Side-chain substitutions in a minibinder against a cofilin-like protein

The site on non-muscle cofilin 1-like from Syngnathinae poses a problem of mixed chemistry. A helix presents nonpolar side chains among lysines and small polar residues, flanked by the N-terminal segment and by loops bearing aspartate and histidine. A binder must cover the nonpolar surface while accommodating the charges around it. All structures and outcomes here are computed, not measured, and real binding may differ.

Target sequence: MASGVKVDDVVKELYETMKLEKNEKERIRLMVFGICDDLIKVKQIFRQKDLNEMKVDAFKLYKDQMMTGCCCYLLYDCHFEKAEQGGQEDLIFTMWAHDDAPLKMKMVYASSKNTLKDIFKGIKHAYEFHDCADCSCEADLAEKLGKTVMSVEGHSCKHT

Starting binder, 81 residues: GEDELKEFALFASEKLEKRAIKGDMDFEEAIEELYEFAEAFIEALEKEGVSPREIKEVKKFIIEEFGELLEEYVAEKEKKQ

Predicted structure:
């Protein structure tokens, strides 16, 4: 309603699956979205079993999507640990709009962001990144998640 | 500076409004109109010798402001229909 770009019907179902899947290997750890023909579509889904086969952690995959000259949206099931509270799993919505991406493309993504984000009811973390330095390592993300975050995806984080 | 960017945003808003009064403009046409306006503005700044660093910041401002303008434009058209 806020823009002329619509969201593919499957996105809401995939979001519910991402929140509710109990089979650890089938859990969606990262979804990558793009805009094609005025429609926000899921470009790629990475499940825990995919990560295990690739022998990479989810944060690495999340960062790998932030390519030079492009735009995308990301929904990342981030596993992290807080002092006293222990392990937590929060969904992180991200708009990646690289500084060198075409200006018109960035305008379309920025104006369509809320249309997609509004489907993700209950999201606690939403970020916009434009350069790799905006979130270069697990510690940078930990700082955005909260002061008491001690590790992200099993990697210890130093606080300054 | 910042005052010039605010003036630019107001001018873009007025231009978009003016085009909408003349007739129906869909989302893609609105984006194209604002994109052409933004490119002309950036080109003028480059000719005036504005640094690449400042141009990068101008582009970030444009993305944010024009994203909001586009959302408001679509919302207004949907109310009138």
């Amino acid at each position: 309603m806020a823009s002329g770009v619509k969201v593919d019907d499957v996105v809401k179902e995939l979001y519910e699956t991402m929140k509710l899947e109990k089979n650890e290997k089938e859990r969606i750890r990262l979804m990558v979205f793009g805009i094609c023909d005025d429609l926000i579509k899921v470009k790629q889904i990475f499940r825990q079993k995919d990560l295990n086969e690739m022998k990479v952690d989810a944060f690495k995959l999340y960062k790998d999507q932030m390519m030079t000259g492009c735009c995308c949206y990301l929904l990342y099931d981030c596993h992290f640990e807080k002092a006293e509270q222990g392990g937590q799993e929060d969904l992180i919505f991200t708009m990646w709009a690289h500084d060198d991406a075409p200006l018109k493309m960035k305008m379309v993504y920025a104006s369509s962001k809320n249309t997609l984000k509004d489907i993700f009811k209950g999201i606690k973390h939403a970020y916009e990144f434009h350069d790799c330095a905006d979130c270069s390592c697990e510690a940078d993300l930990a700082e955005k998640l909260g002061k008491t975050v001690m590790s992200v995806e099993g990697h210890s984080c130093k606080h300054t | 500076g910042e005052d010039e960017l605010k003036e630019f945003a107001l001018f873009a808003s007025e231009k978009l409004e003016k085009r909408a009064i003349k007739g129906d403009m869909d989302f893609e046409e609105a984006i194209e109109e604002l994109y052409e306006f933004a490119e002309a503005f950036i080109e003028a700044l480059e000719k005036e010798g504005v640094s690449p660093r400042e141009i990068k910041e101008v582009k970030k401002f444009i993305i944010e402001e024009f994203g909001e303008l586009l959302e408001e434009y679509v919302a207004e058209k949907e109310k009138k229909q």

The binder faces the site with its second and third helices. Each variant is made from, and compared with, the best design so far, called the incumbent. Substitutions are always in the binder.

The F27→S form is predicted to grip the target far less tightly. In helix 2, F27 lies against target G4, V5 and S111, whereas the serine variant cannot be placed on the target with confidence. A small hydroxyl side chain probably cannot replace the ring's broad nonpolar surface.

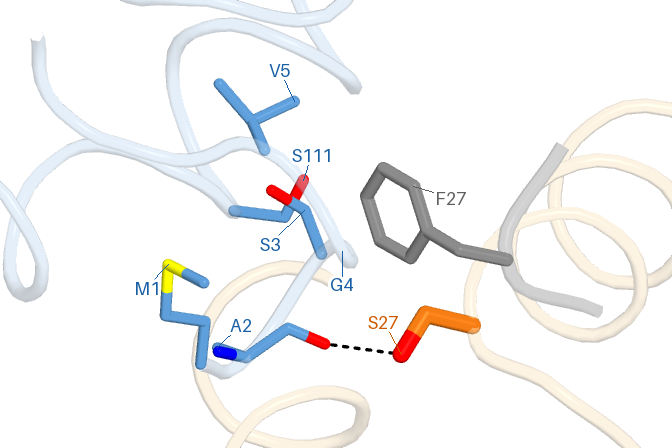
F27→S beside target M1 to V5 and S111, with the old side chain gray, the new one orange and target residues blue. Only one of the repeated predictions is pictured each time, with dashes for its possible hydrogen bonds; the discussion ignores those that don't recur across predictions.

If the binder undergoes L70→Q, its complex is expected to form much less readily. L70, in helix 3, rests against target S111, and with glutamine the binding arrangement becomes uncertain. One inference is that a polar amide is poorly tolerated in this sheltered position.

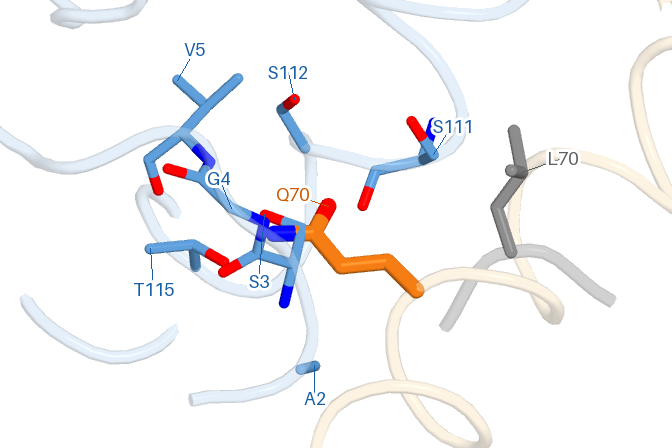
L70→Q, laid onto the earlier design's pose, near target S3, G4, V5 and S111.

The K60→R variant looks, in the model, like a far better binder than the incumbent. The helix 3 lysine touches target H130; arginine keeps that contact and adds a salt bridge to target D99. Its longer reach and broad guanidinium group plausibly let it engage both loop residues. K60→R is carried forward.

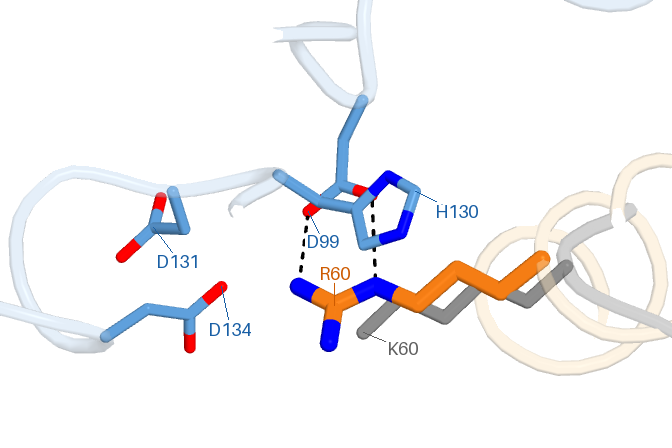
K60→R with target D99, H130, D131 and D134.

Judged against the incumbent, E32→D confers no appreciable change in predicted binding. Either acid forms a salt bridge from helix 2 to target K104, whose flexibility may absorb the difference in length. E32 stays.

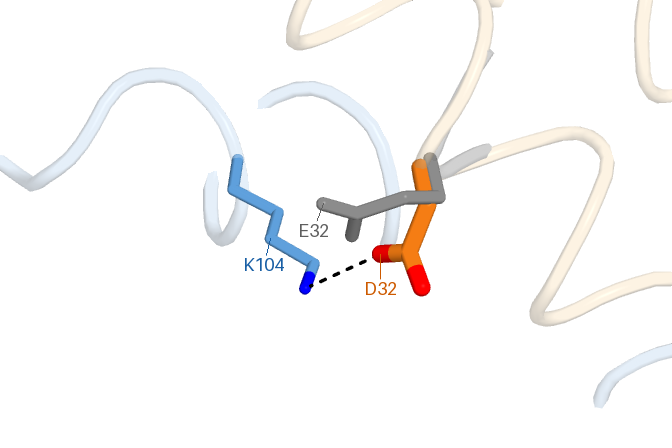
E32→D with target K104.

Checked computationally, F27→I looks like a downgrade. Phenylalanine touches target G4 and S111 and makes a backbone hydrogen bond to M1, while isoleucine meets only A2. Binder I31 and V74 also lose their target contacts. Nonpolar character alone seems insufficient here, and the ring's size or flatness probably matters.

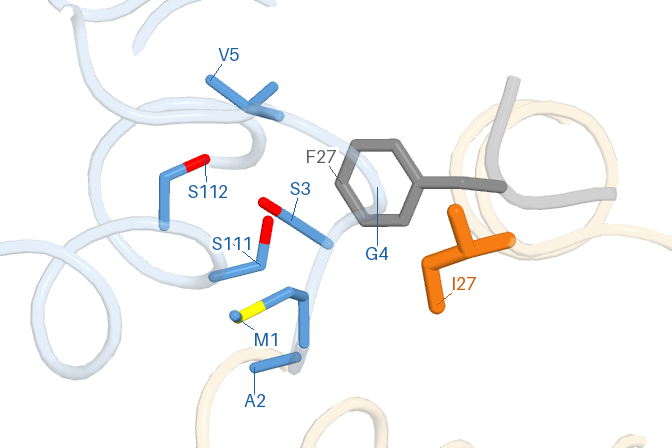
F27→I with target M1 to V5, S111 and S112.

The form carrying I31→G and E78→M is predicted to hold the target far more weakly. I31, in helix 2, lies against target K104 and V108, and E78, in helix 3, grazes target S3; neither replacement keeps a lasting contact. The binder shifts, and its F27 leaves target G4 and S111. Glycine removes packing surface and tends to destabilize helices, but the two substitutions cannot be separated here.

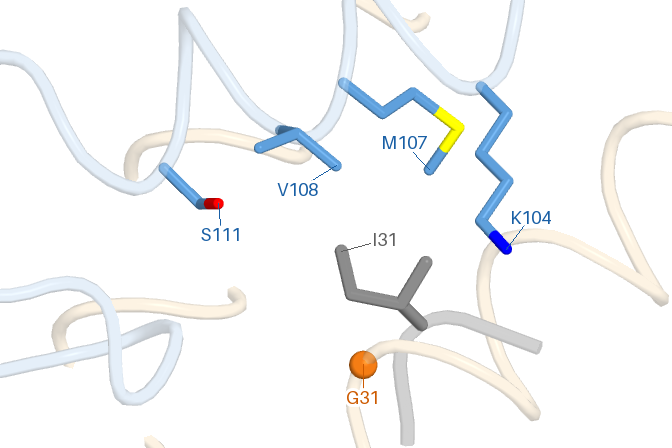
I31→G with target K104, M107, V108 and S111.

If the binder undergoes I31→V and I63→T, the complex is expected to form more readily. Valine retains the contacts with target K104 and V108, while threonine, in helix 3, keeps target K106 but gives up L103. Binder I62 now meets target L103, L70 reaches M107, and F27 trades S111 for V5. The smaller side chains may let their neighbors settle better, though neither can be credited alone. Both are carried forward.

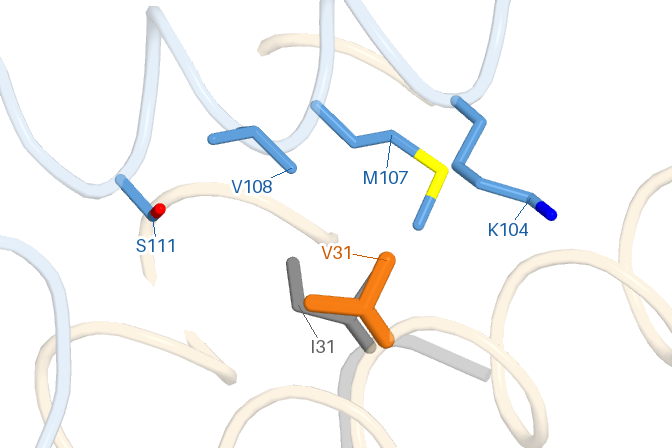
I31→V with target K104, M107, V108 and S111.

The D26→S variant is modelled as neither better nor worse than the incumbent. This loop residue, just before helix 2, loses its contact with target M1, which therefore appears dispensable. D26 stays.

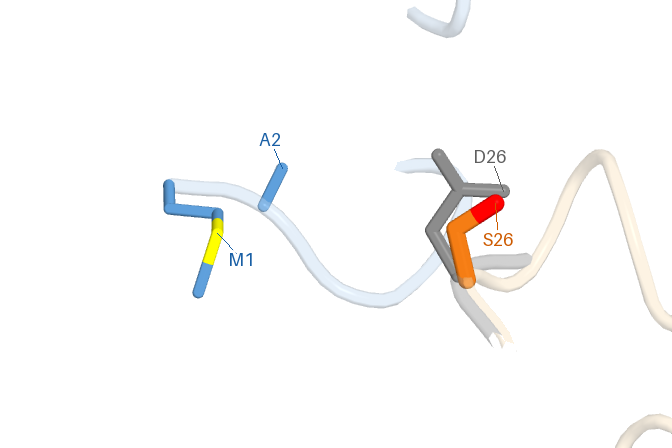
D26→S with target M1 and A2.

Against the incumbent, V31→A confers greatly diminished predicted binding. Valine's contacts with target K104 and V108 give way to a glancing one with M1. The binder moves, its Y35 and I62 leaving target L103 and its F27 leaving V5. A methyl group is probably too small to hold this part of the interface in register.

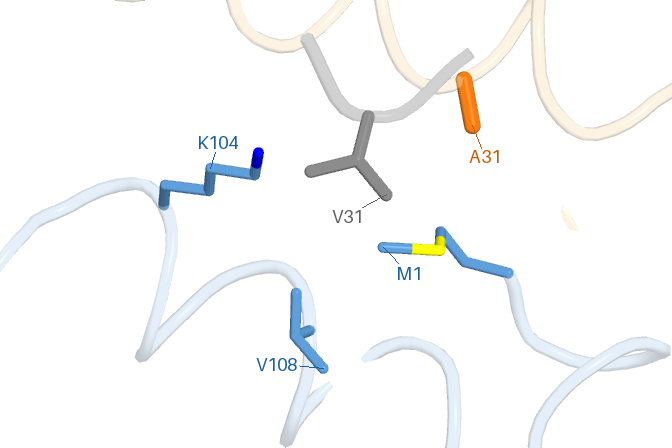
V31→A with target M1, K104 and V108.

Evaluated in silico, E32→Q with E64→R looks like an even trade. The salt bridge to target K104 becomes a hydrogen bond. In helix 3, arginine removes a like-charge approach to target E128 but finds no lasting partner, and binder F27 gains contact with target M1. These changes may offset one another or may each matter little. Neither substitution is kept.

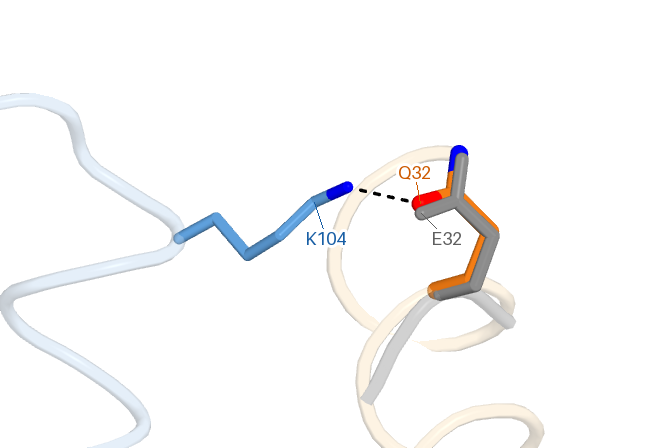
E32→Q with target K104.

The form with V31→A and K79→A has a much weaker predicted grip. Position 31 again loses target K104 and V108, and binder L70 loses target M107. Position 79, in helix 3, stays clear of the target as either residue. V31→A alone suffices for a loss of this kind, making it the likely cause.

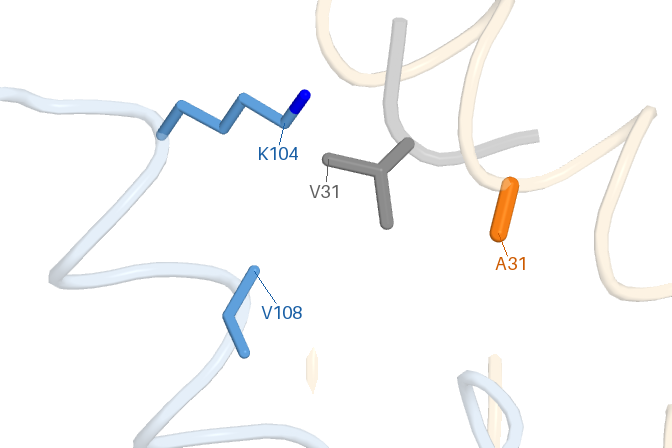
V31→A, from the variant also carrying K79→A, with target K104 and V108.

With E28→H and E71→Q, the complex is expected to form about as readily. In helix 2, histidine touches and hydrogen-bonds to target D38, where glutamate had no stable partner. In helix 3, glutamine preserves the hydrogen bond to target N114 with less surrounding contact, so that bond seems not to need a charge. The incumbent stands.

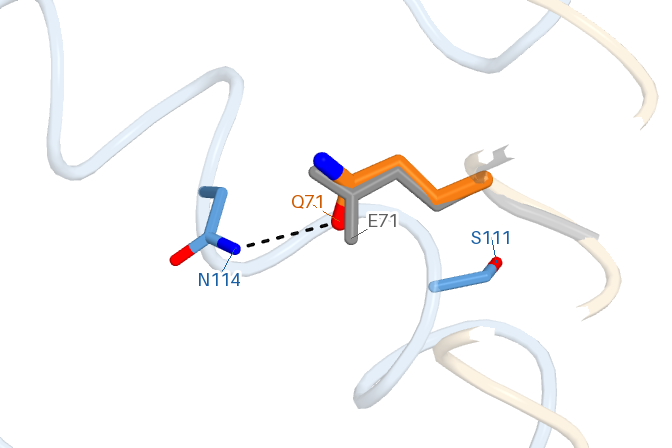
E71→Q with target S111 and N114.

The variant combining D24→N and V31→A looks like a far worse binder in the prediction. Loop position 24 does not engage the target before or after. Alanine loses target K104 and V108, and the binder shifts, with its Y35 and I62 leaving target L103. The resemblance to V31→A alone points to the same missing bulk.

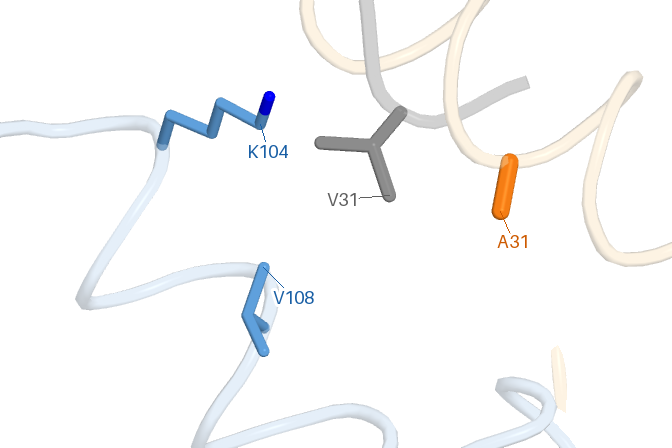
V31→A, from the variant also carrying D24→N, with target K104 and V108.

Relative to the incumbent, E28→H alone leaves predicted binding essentially unchanged. Histidine again adds a hydrogen bond to target D38, but an exposed bond may gain little over the bonds to water that it replaces. E28 stays.

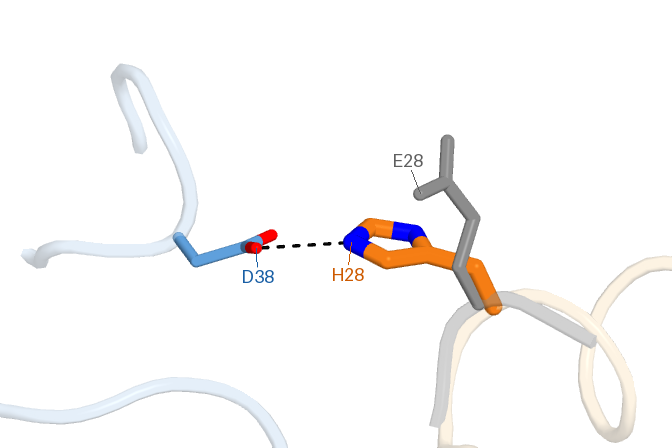
E28→H with target D38.

In the calculation, D26→H looks like a large downgrade. The contact with target M1 disappears, and binder F27 and V74 lose target V5 and G4, respectively. Serine also gave up M1 without penalty, so that loss does not explain the result. Aspartate and serine both cap helix starts well, and histidine may support the start of helix 2 less effectively.

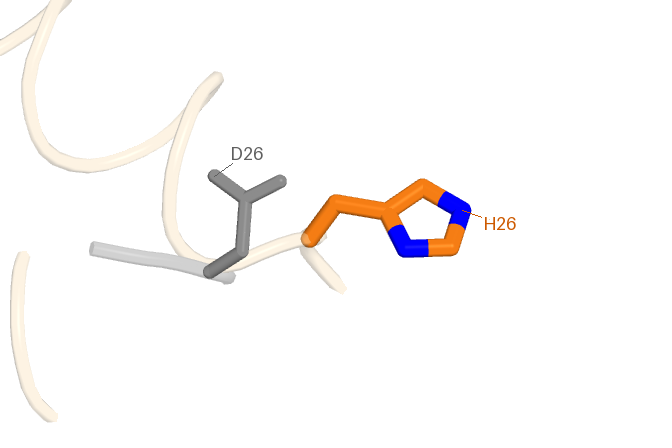
D26→H, with the old binder laid onto the new pose and no target residue close enough to draw.

The I21→L form is predicted to grip the target just as tightly. Neither isomer engages the target from this position in helix 1, and I21 stays.

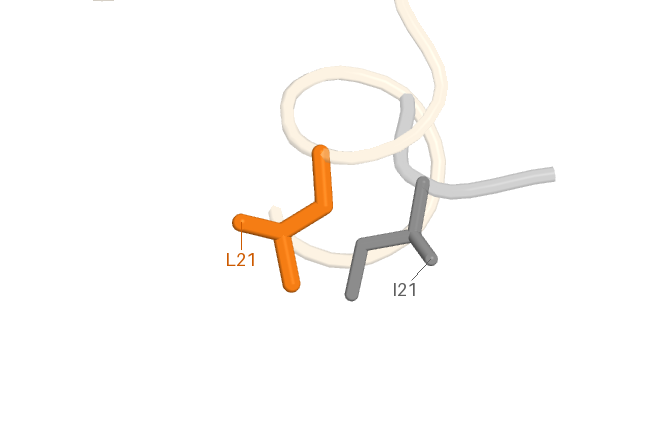
I21→L, with no target residue close enough to draw.

If the binder undergoes G23→Q, the complex is expected to form as readily as before. This loop position lies away from the target and apparently accepts a larger side chain. The substitution is not kept.

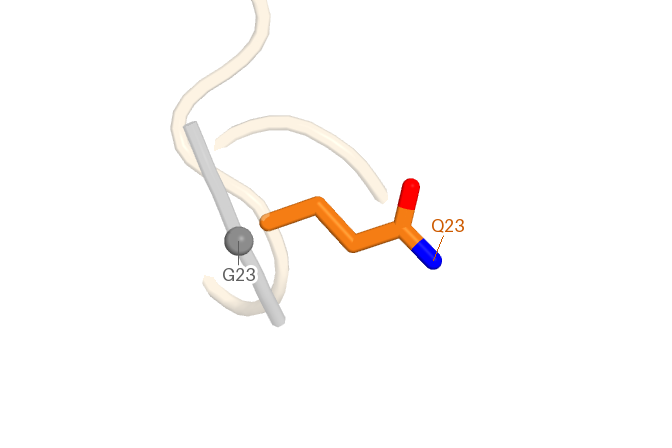
G23→Q, with no target residue close enough to draw.

The best design overall carries I31→V, K60→R and I63→T. It has a confidently modelled interface and is predicted to bind far better than the starting design.

Final binder: GEDELKEFALFASEKLEKRAIKGDMDFEEAVEELYEFAEAFIEALEKEGVSPREIKEVKRFITEEFGELLEEYVAEKEKKQ

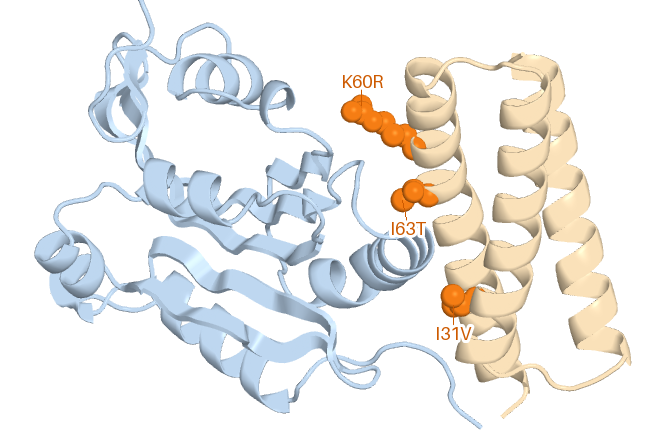
The final complex, with the target pale blue, the binder pale orange and the side chains that differ from the start as orange spheres.

The predictions favor a nonpolar core fitted to the target helix and N-terminal segment. Binder position 27 prefers phenylalanine against target G4, V5 and V108, and position 70 prefers leucine against target M107 and S111. Position 31 needs a branched aliphatic side chain against target K104 and V108, with valine favored when accompanied by T63 beside target K106. Binder Y35, I62 and F66 complete the cover over target L103 and M107, although none was varied.

At the polar edge, the clearest predicted gain comes from arginine at binder position 60, spanning target D99 and H130. The partners of target K104 and N114, binder positions 32 and 71, tolerate the similar polar residues tried, and an added hydrogen bond to target D38 brings no evident benefit. The predictions argue against serine or isoleucine at 27, alanine and probably glycine at 31, glutamine at 70, and histidine at 26, where aspartate or serine serves.